# A nanobody against a CheW-like domain

The target is a CheW-like domain-containing protein from unclassified Deltaproteobacteria, and the binder is a nanobody. Nothing here is measured: structures and binding effects alike are computational predictions.

Target sequence: MIQFFYRRPKFPVLCDVQGVLIGAGTPRQFSDAIGSIKLPAGGHLPLIDAAAEGWTLVVDYMTVSPLTSKKRWTKKEVIAVFNGSKTARRAGLEYPLRSLSSKRFDRILRDIVKLVLNANKLVERDRAT

Starting nanobody: QVQLVESGGGLVQAGGSLRLSCAASGSISSIYATGWYRQAPGKQRELVAVIFDKGTTLYADSVEGRSTISSDNAKNTVYLQLSSLKPEDTAVYYCNANTGRSSLTADGGGYWGQGTQVTVSS

Co-folded model of the target and the binder:
Amino acid sequence: MIQFFYRRPKFPVLCDVQGVLIGAGTPRQFSDAIGSIKLPAGGHLPLIDAAAEGWTLVVDYMTVSPLTSKKRWTKKEVIAVFNGSKTARRAGLEYPLRSLSSKRFDRILRDIVKLVLNANKLVERDRAT
Amino acid sequence: QVQLVESGGGLVQAGGSLRLSCAASGSISSIYATGWYRQAPGKQRELVAVIFDKGTTLYADSVEGRSTISSDNAKNTVYLQLSSLKPEDTAVYYCNANTGRSSLTADGGGYWGQGTQVTVSS
């Protein structure tokens, strides 16, 4: 369902859907997660990849494009996206801002995606009960 | 089959403007998106702007605020208006018409023009 215009992001990826985060380790996992939720019509949603490159999910075309207003992300910026998200706040989670020089960006993103996936499972379980 | 012809390149002074054109012919009804790309000497080719078949437009950060992509359906032509040109904008500019909606690859389908040179002098 999800298409990649021109080239693909380096997985895992993190997509910000108006403060609700979607994390995915593979293109199929991302397509399934995005296709199962209601997205804002006409939305241009930011997506961050493991290489710290910014992308745009074009909702009307279900297409991930390398064209974006924010091409590069720092470690502090992606952590701020997670810590300020509805996903993190609802789960009571925070990713620490210290010792960043000892971690590469891709490790921080993988950690955050793992936290997002676990947080989203907890929310889905609560709704089913 | 789709054929693309770029035009409008040339030499321009910094601060100037150019309008690039990409005229399409052949099986054009299948075009999903038309993109403008550029490649400067010694650099990788980069996507600059795209216009989708329903009119959605996206721009690279490097040209946002200084470029406009548009289409004239009567002429089957997509334009890239560049303004406030900088020496860093010097490149060969290519257009690409993508016809796939359901399956795109990283180097995916579509048709390329031959390119038009833009040279911005300081």

Residues are numbered sequentially along each chain, without an antibody numbering scheme. The starting design lays framework residues Tyr37 and Leu47 against target Tyr6. Binder Leu47, Val50 and Leu58 cover a hydrophobic patch that includes target Phe5, Val58, Pro66 and Leu67. Binder Tyr32 in CDR1 and residues 52 to 54 in CDR2 gather around target Tyr61, while Leu104 in CDR3 meets target Phe4 and Phe5. Each mutant is made from, and compared with, the best design so far, called the incumbent.

## Asparagine 98 to arginine

Binder Asn98, in CDR3, only grazes target Phe5. With arginine here, the mutant is likely a far poorer binder than the incumbent. It cannot be placed reliably on the target, so no contacts explain the result. The starting design stays.

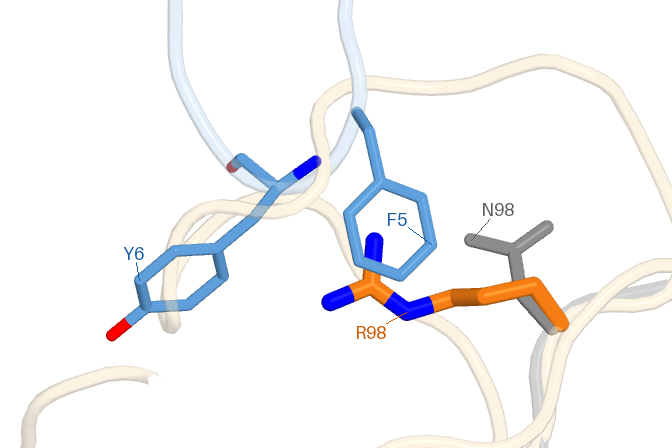
Asparagine 98 to arginine near target Phe5 and Tyr6, with the mutant laid onto the earlier pose; old side chains are gray, new ones orange and target residues blue. Throughout, dashed lines are the polar contacts of just the one model drawn; only those that persist from model to model count as bonds in the text.

## Phenylalanine 52 to leucine

Binder Phe52 rests against target Tyr61. The leucine mutant should bind less avidly than the incumbent, and is dropped. Its placement is uncertain, but the loss of a flat aromatic partner for the tyrosine is a plausible cause.

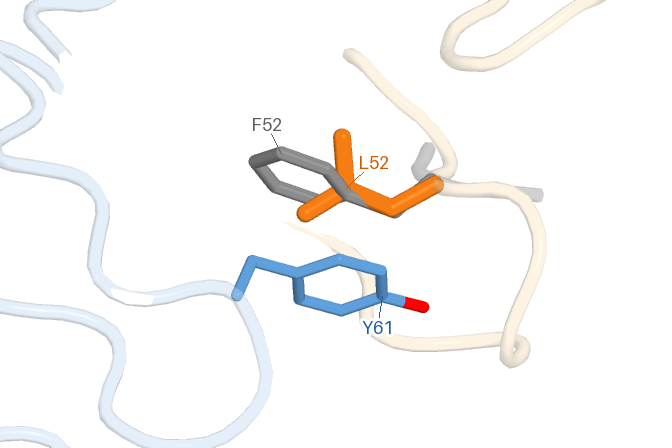
Phenylalanine 52 to leucine beside target Tyr61.

## Lysine 54 to arginine, threonine 99 to valine and aspartate 107 to proline

Binder Lys54 hydrogen-bonds through its backbone to target Tyr61, while Thr99 and Asp107 in CDR3 make no lasting contact. Engineered into the incumbent, these changes greatly tighten predicted binding, and all are carried forward.

Arg54 keeps the backbone bond, lies against Tyr61 and bonds to the backbone of target Asp60. Val99 stays out of contact, Pro107 meets target Tyr6, and binder Leu104 pairs its backbone with that of Tyr6. Arginine offers a broad hydrogen-bonding tip and proline may stiffen the loop, but the credit cannot be divided.

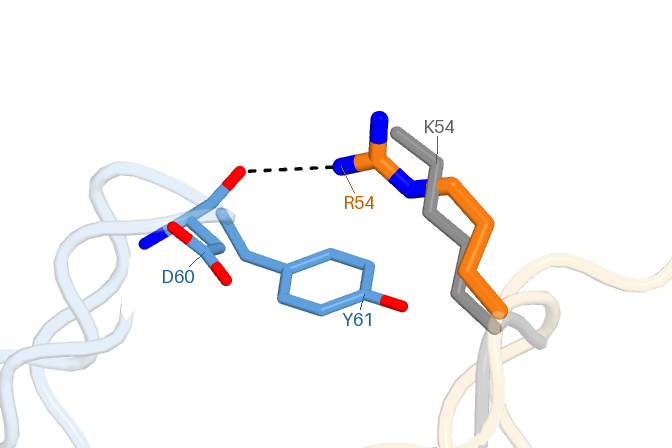
Lysine 54 to arginine beside target Asp60 and Tyr61.

## Arginine 54 to serine

Binder Arg54 now holds both target Asp60 and Tyr61. Predicted engagement wanes sharply with serine, and the incumbent stays. No dependable pose emerges, though serine is presumably too short to cover the ring or reach the Asp60 backbone.

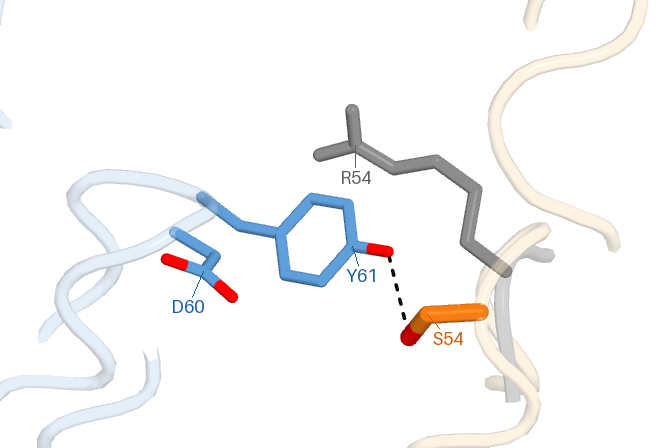
Arginine 54 to serine beside target Asp60 and Tyr61.

## Threonine 105 to aspartate

Binder Thr105, in CDR3, brushes target Gln3, Phe4, Tyr6 and Arg7. With aspartate, the binder is predicted to hold the target more tightly, and becomes the incumbent. Asp105 forms a salt bridge with target Arg8 and a backbone-to-backbone hydrogen bond with Phe4. A polar group reaching farther than threonine's hydroxyl probably suits this stretch of the target.

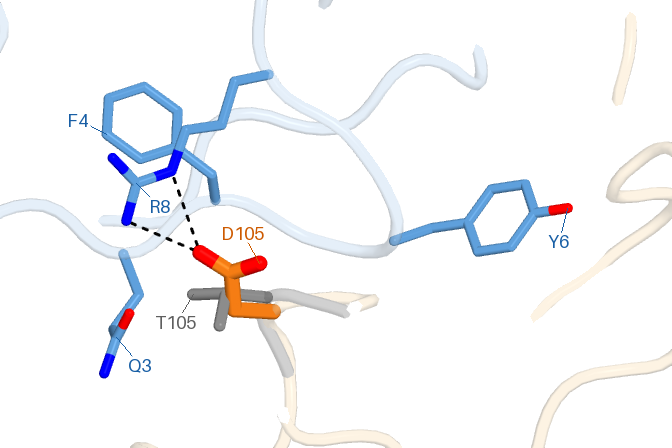
Threonine 105 to aspartate among target Gln3, Phe4, Tyr6 and Arg8.

## Tyrosine 59 to methionine, arginine 101 to valine and leucine 104 to methionine

Binder Tyr59 skims target Leu67 and Thr68. Binder Arg101 bonds to the backbones of target Met1, Tyr61 and Met62 and also engages Gln3, while binder Leu104 contacts target Phe5 and Tyr6. Predicted affinity after these changes is much reduced, and the mutant is discarded.

The pose shifts: Met104 moves to target Pro27, Val101 merely grazes Gln3, and Met59 remains marginal. Valine cannot reproduce arginine's side-chain hydrogen bonds, a likely cost, although no change is tested alone.

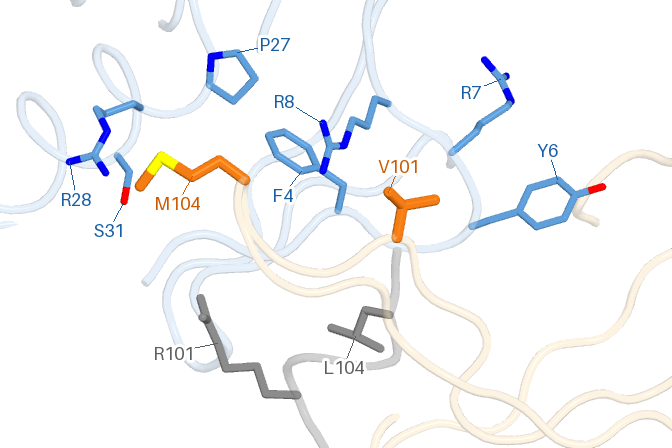
Leucine 104 to methionine and arginine 101 to valine, with the old binder laid onto the new pose and target Phe4, Tyr6, Arg7, Arg8, Pro27, Arg28 and Ser31 drawn.

## Asparagine 98 to arginine in the current incumbent

Binder Asn98 still only grazes target Phe5. In this background, the arginine mutant is likely a better binder than the incumbent, and replaces it.

Arg98 lies against Phe5, as a long side chain with a flat, charged end can do on an aromatic ring. Binder Leu104 gains contact with target Gln3, and Asp105 leans on target Phe4 while losing their backbone-to-backbone bond. The same change fares badly in the starting design, so its value probably depends on the intervening changes, perhaps through the shape of CDR3.

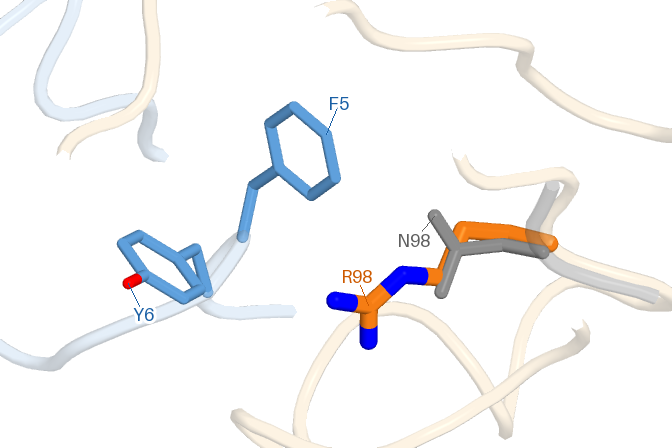
Asparagine 98 to arginine near target Phe5 and Tyr6.

## Aspartate 105 to glutamine

Binder Asp105 touches target Phe4, bonds to its backbone and pairs with target Arg8. The glutamine mutant should bind about as avidly as the incumbent, which is retained. Gln105 gives up the salt bridge but keeps the Phe4 interactions and adds a hydrogen bond to target Gln3. Hydrogen bonding can apparently stand in for charge here.

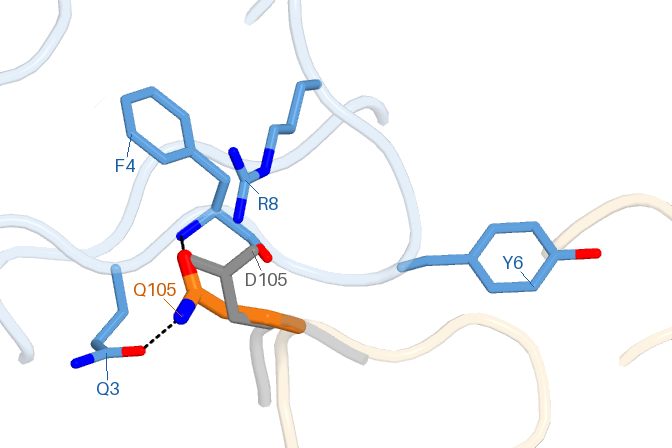
Aspartate 105 to glutamine among target Gln3, Phe4, Tyr6 and Arg8.

## Aspartate 53 to glutamate

In the incumbent, binder Asp53 has only slight contact with target Tyr61. Introducing glutamate greatly loosens predicted binding, and the change is dropped. Glu53 is just as peripheral. Some contacts appear elsewhere, but binder Arg101 loses its hold on target Met1 and Met62. The longer side chain may disturb the neighbouring loops.

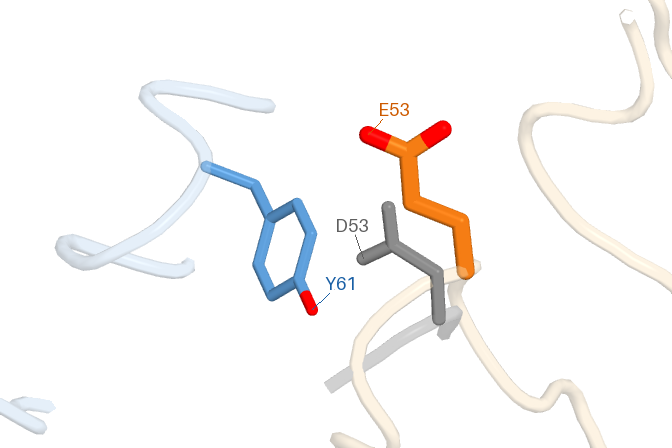
Aspartate 53 to glutamate beside target Tyr61.

## Isoleucine 31 to phenylalanine, arginine 98 to glutamine and serine 102 to arginine

Binder Ile31 has no stable target contact, Arg98 rests on target Phe5, and Ser102 skims target Gln3. Modelled engagement falls steeply in this mutant, so the incumbent stays. Gln98 only brushes Phe5, while Phe31 and Arg102 gain nothing. Binder Asp105 also loses its salt bridge with target Arg8. Weaker cover of Phe5 may contribute, though the changes cannot be separated.

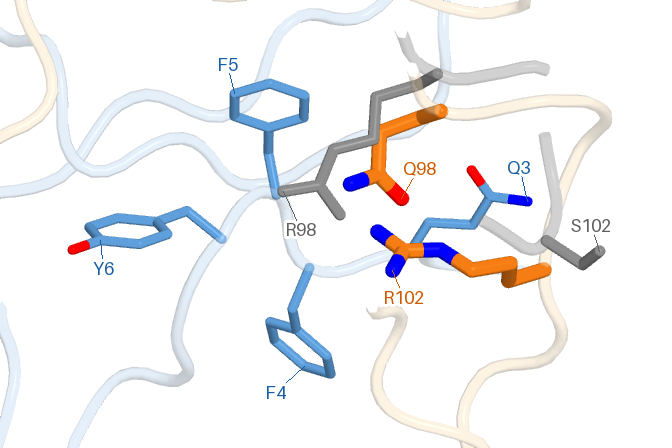
Arginine 98 to glutamine and serine 102 to arginine near target Gln3, Phe4, Phe5 and Tyr6.

## Phenylalanine 52 to tyrosine

Binder Phe52 still sits against target Tyr61. With tyrosine, the binder is expected to hold the target far less tightly, and is set aside. The model finds no trustworthy placement. Aromaticity alone seems insufficient, and the added hydroxyl may lack room or a partner.

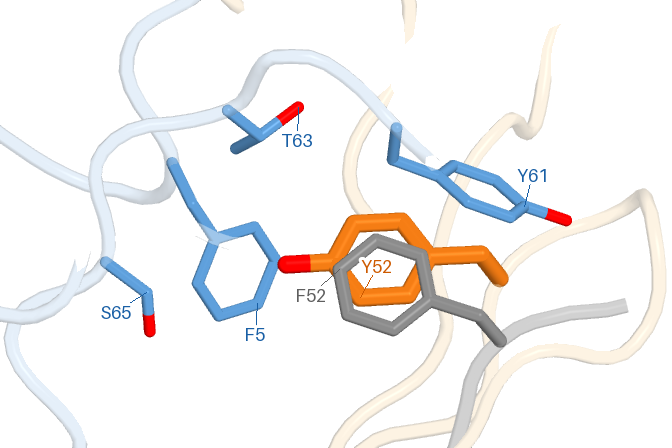
Phenylalanine 52 to tyrosine among target Phe5, Tyr61, Thr63 and Ser65.

## Phenylalanine 52 to methionine

This change swaps the binder's ring beside target Tyr61 for a flexible chain. Computed affinity is much reduced, and phenylalanine stays. Met52 still contacts Tyr61, but binder Arg101 lets go of target Met1 and Met62. Taken with leucine and tyrosine, this suggests that the site needs phenylalanine's particular shape.

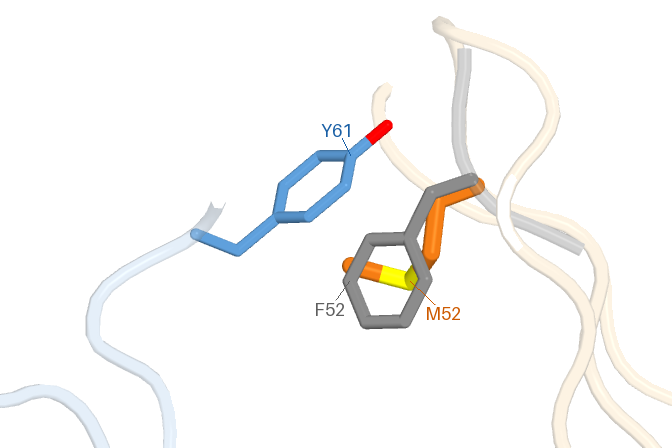
Phenylalanine 52 to methionine beside target Tyr61.

## Leucine 58 to valine, tyrosine 59 to isoleucine and serine 102 to glycine

Binder Leu58 spans target Val58 and Leu67. Binder Tyr59 lightly touches target Leu67 and Thr68, as Ser102 does target Gln3. The mutant is likely a much poorer binder than the incumbent, and is not kept.

The shorter valine retains only Leu67, and the other new residues stay marginal. Binder Arg101 again releases target Met1 and Met62. Thinner hydrophobic packing or a floppier CDR3 could be responsible.

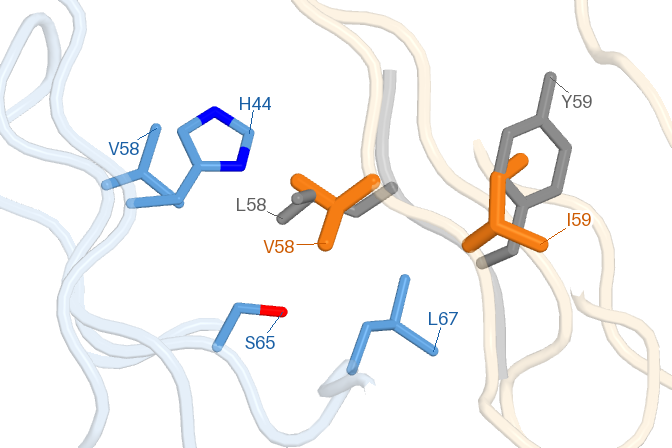
Leucine 58 to valine and tyrosine 59 to isoleucine near target His44, Val58, Ser65 and Leu67.

## Proline 107 to lysine

Binder Pro107 lies against target Tyr6. The lysine mutant should bind far less avidly than the incumbent, which stands. Lys107 finds no lasting partner, binder Thr56 leaves target Tyr61, and binder Arg101 loses its bonds to target Met1 and Met62. Proline probably both covers Tyr6 and restrains the loop.

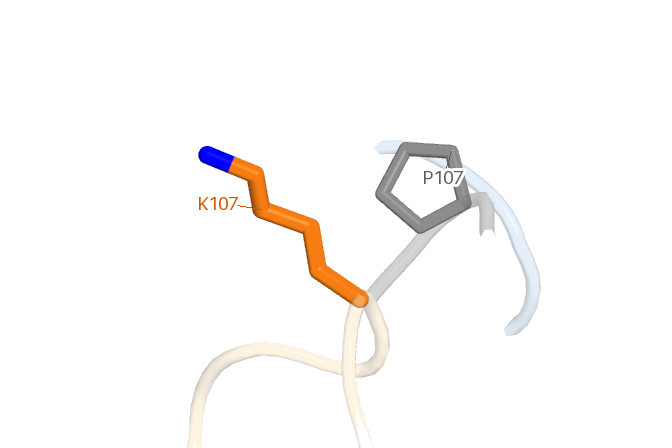
Proline 107 to lysine, with the old binder laid onto the new pose and no target residue close enough to draw.

## Tyrosine 32 to methionine, threonine 57 to asparagine and aspartate 105 to leucine

Binder Tyr32 flanks target Tyr61, Thr57 grazes target His44, and Asp105 bonds to target Phe4 and Arg8. Built into the incumbent, these changes weaken predicted binding severely, and none is kept.

Met32 loses contact and Asn57 stays peripheral. Leu105 touches Phe4 and Arg7 without the polar bonds, and binder Arg101 loses its bonds to target Met1, Tyr61 and Met62. Losing either the ring at 32 or the polar group at 105 could contribute.

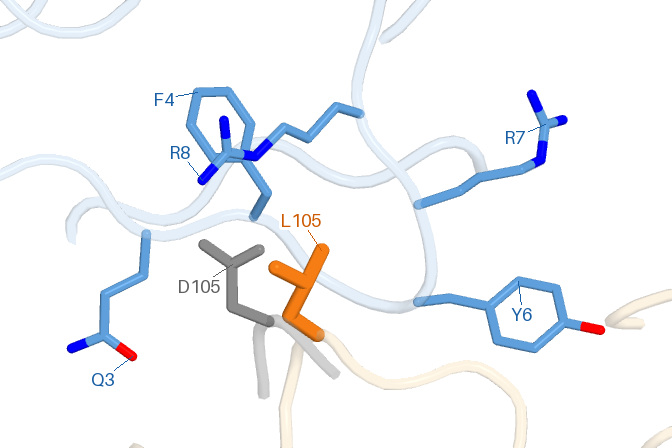
Aspartate 105 to leucine among target Gln3, Phe4, Tyr6, Arg7 and Arg8.

## Arginine 54 to histidine

Binder Arg54 covers target Tyr61 and reaches the backbone of target Asp60. Predicted engagement drops sharply with histidine, and the incumbent stays. His54 keeps only its backbone bond to Tyr61, and binder Arg101 loses contacts with target Met1 and Gln3. Like serine, histidine probably lacks the necessary reach.

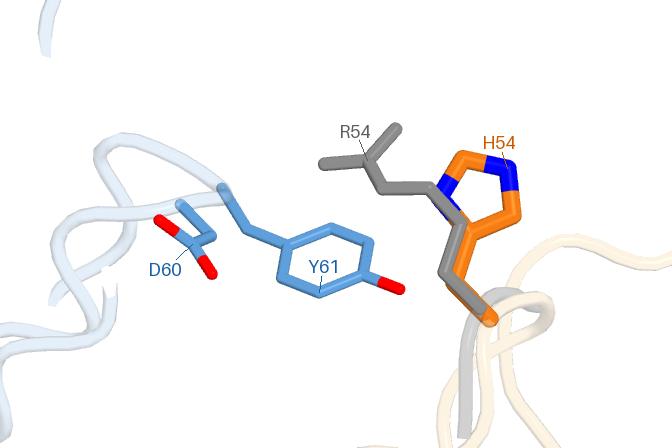
Arginine 54 to histidine beside target Asp60 and Tyr61.

## What the target wants from a binder

The best design carries Arg54, Arg98, Val99, Asp105 and Pro107. It has a confidently modelled interface and is predicted to bind far better than the start.

Final nanobody: QVQLVESGGGLVQAGGSLRLSCAASGSISSIYATGWYRQAPGKQRELVAVIFDRGTTLYADSVEGRSTISSDNAKNTVYLQLSSLKPEDTAVYYCNARVGRSSLDAPGGGYWGQGTQVTVSS

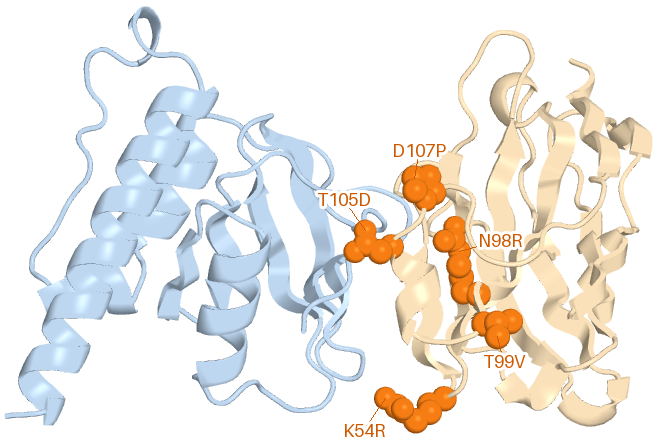
The final complex, with the target pale blue, the binder pale orange and side chains that differ from the start as orange spheres.

Around target Tyr61, the predictions favor phenylalanine at binder position 52 and arginine at 54, with Tyr32 and Asp53 left in place. Binder Tyr37, Leu47, Val50 and Leu58 supply hydrophobic cover for target Phe5, Tyr6, Val58, Pro66 and Leu67.

Along the target's N-terminal stretch, they favor a CDR3 with Leu104 backbone-paired to target Tyr6, Pro107 against that ring, and aspartate or glutamine at 105. Arg98 helps over target Phe5, but only in the later background. Binder Arg101 ties target Met1 to Tyr61 and Met62, and its contacts fray in many poorer mutants, whether as cause or symptom.

The predictions argue against shortening Arg54, lengthening Asp53, exchanging Pro107 for lysine, or replacing Phe52 even with a close chemical relative.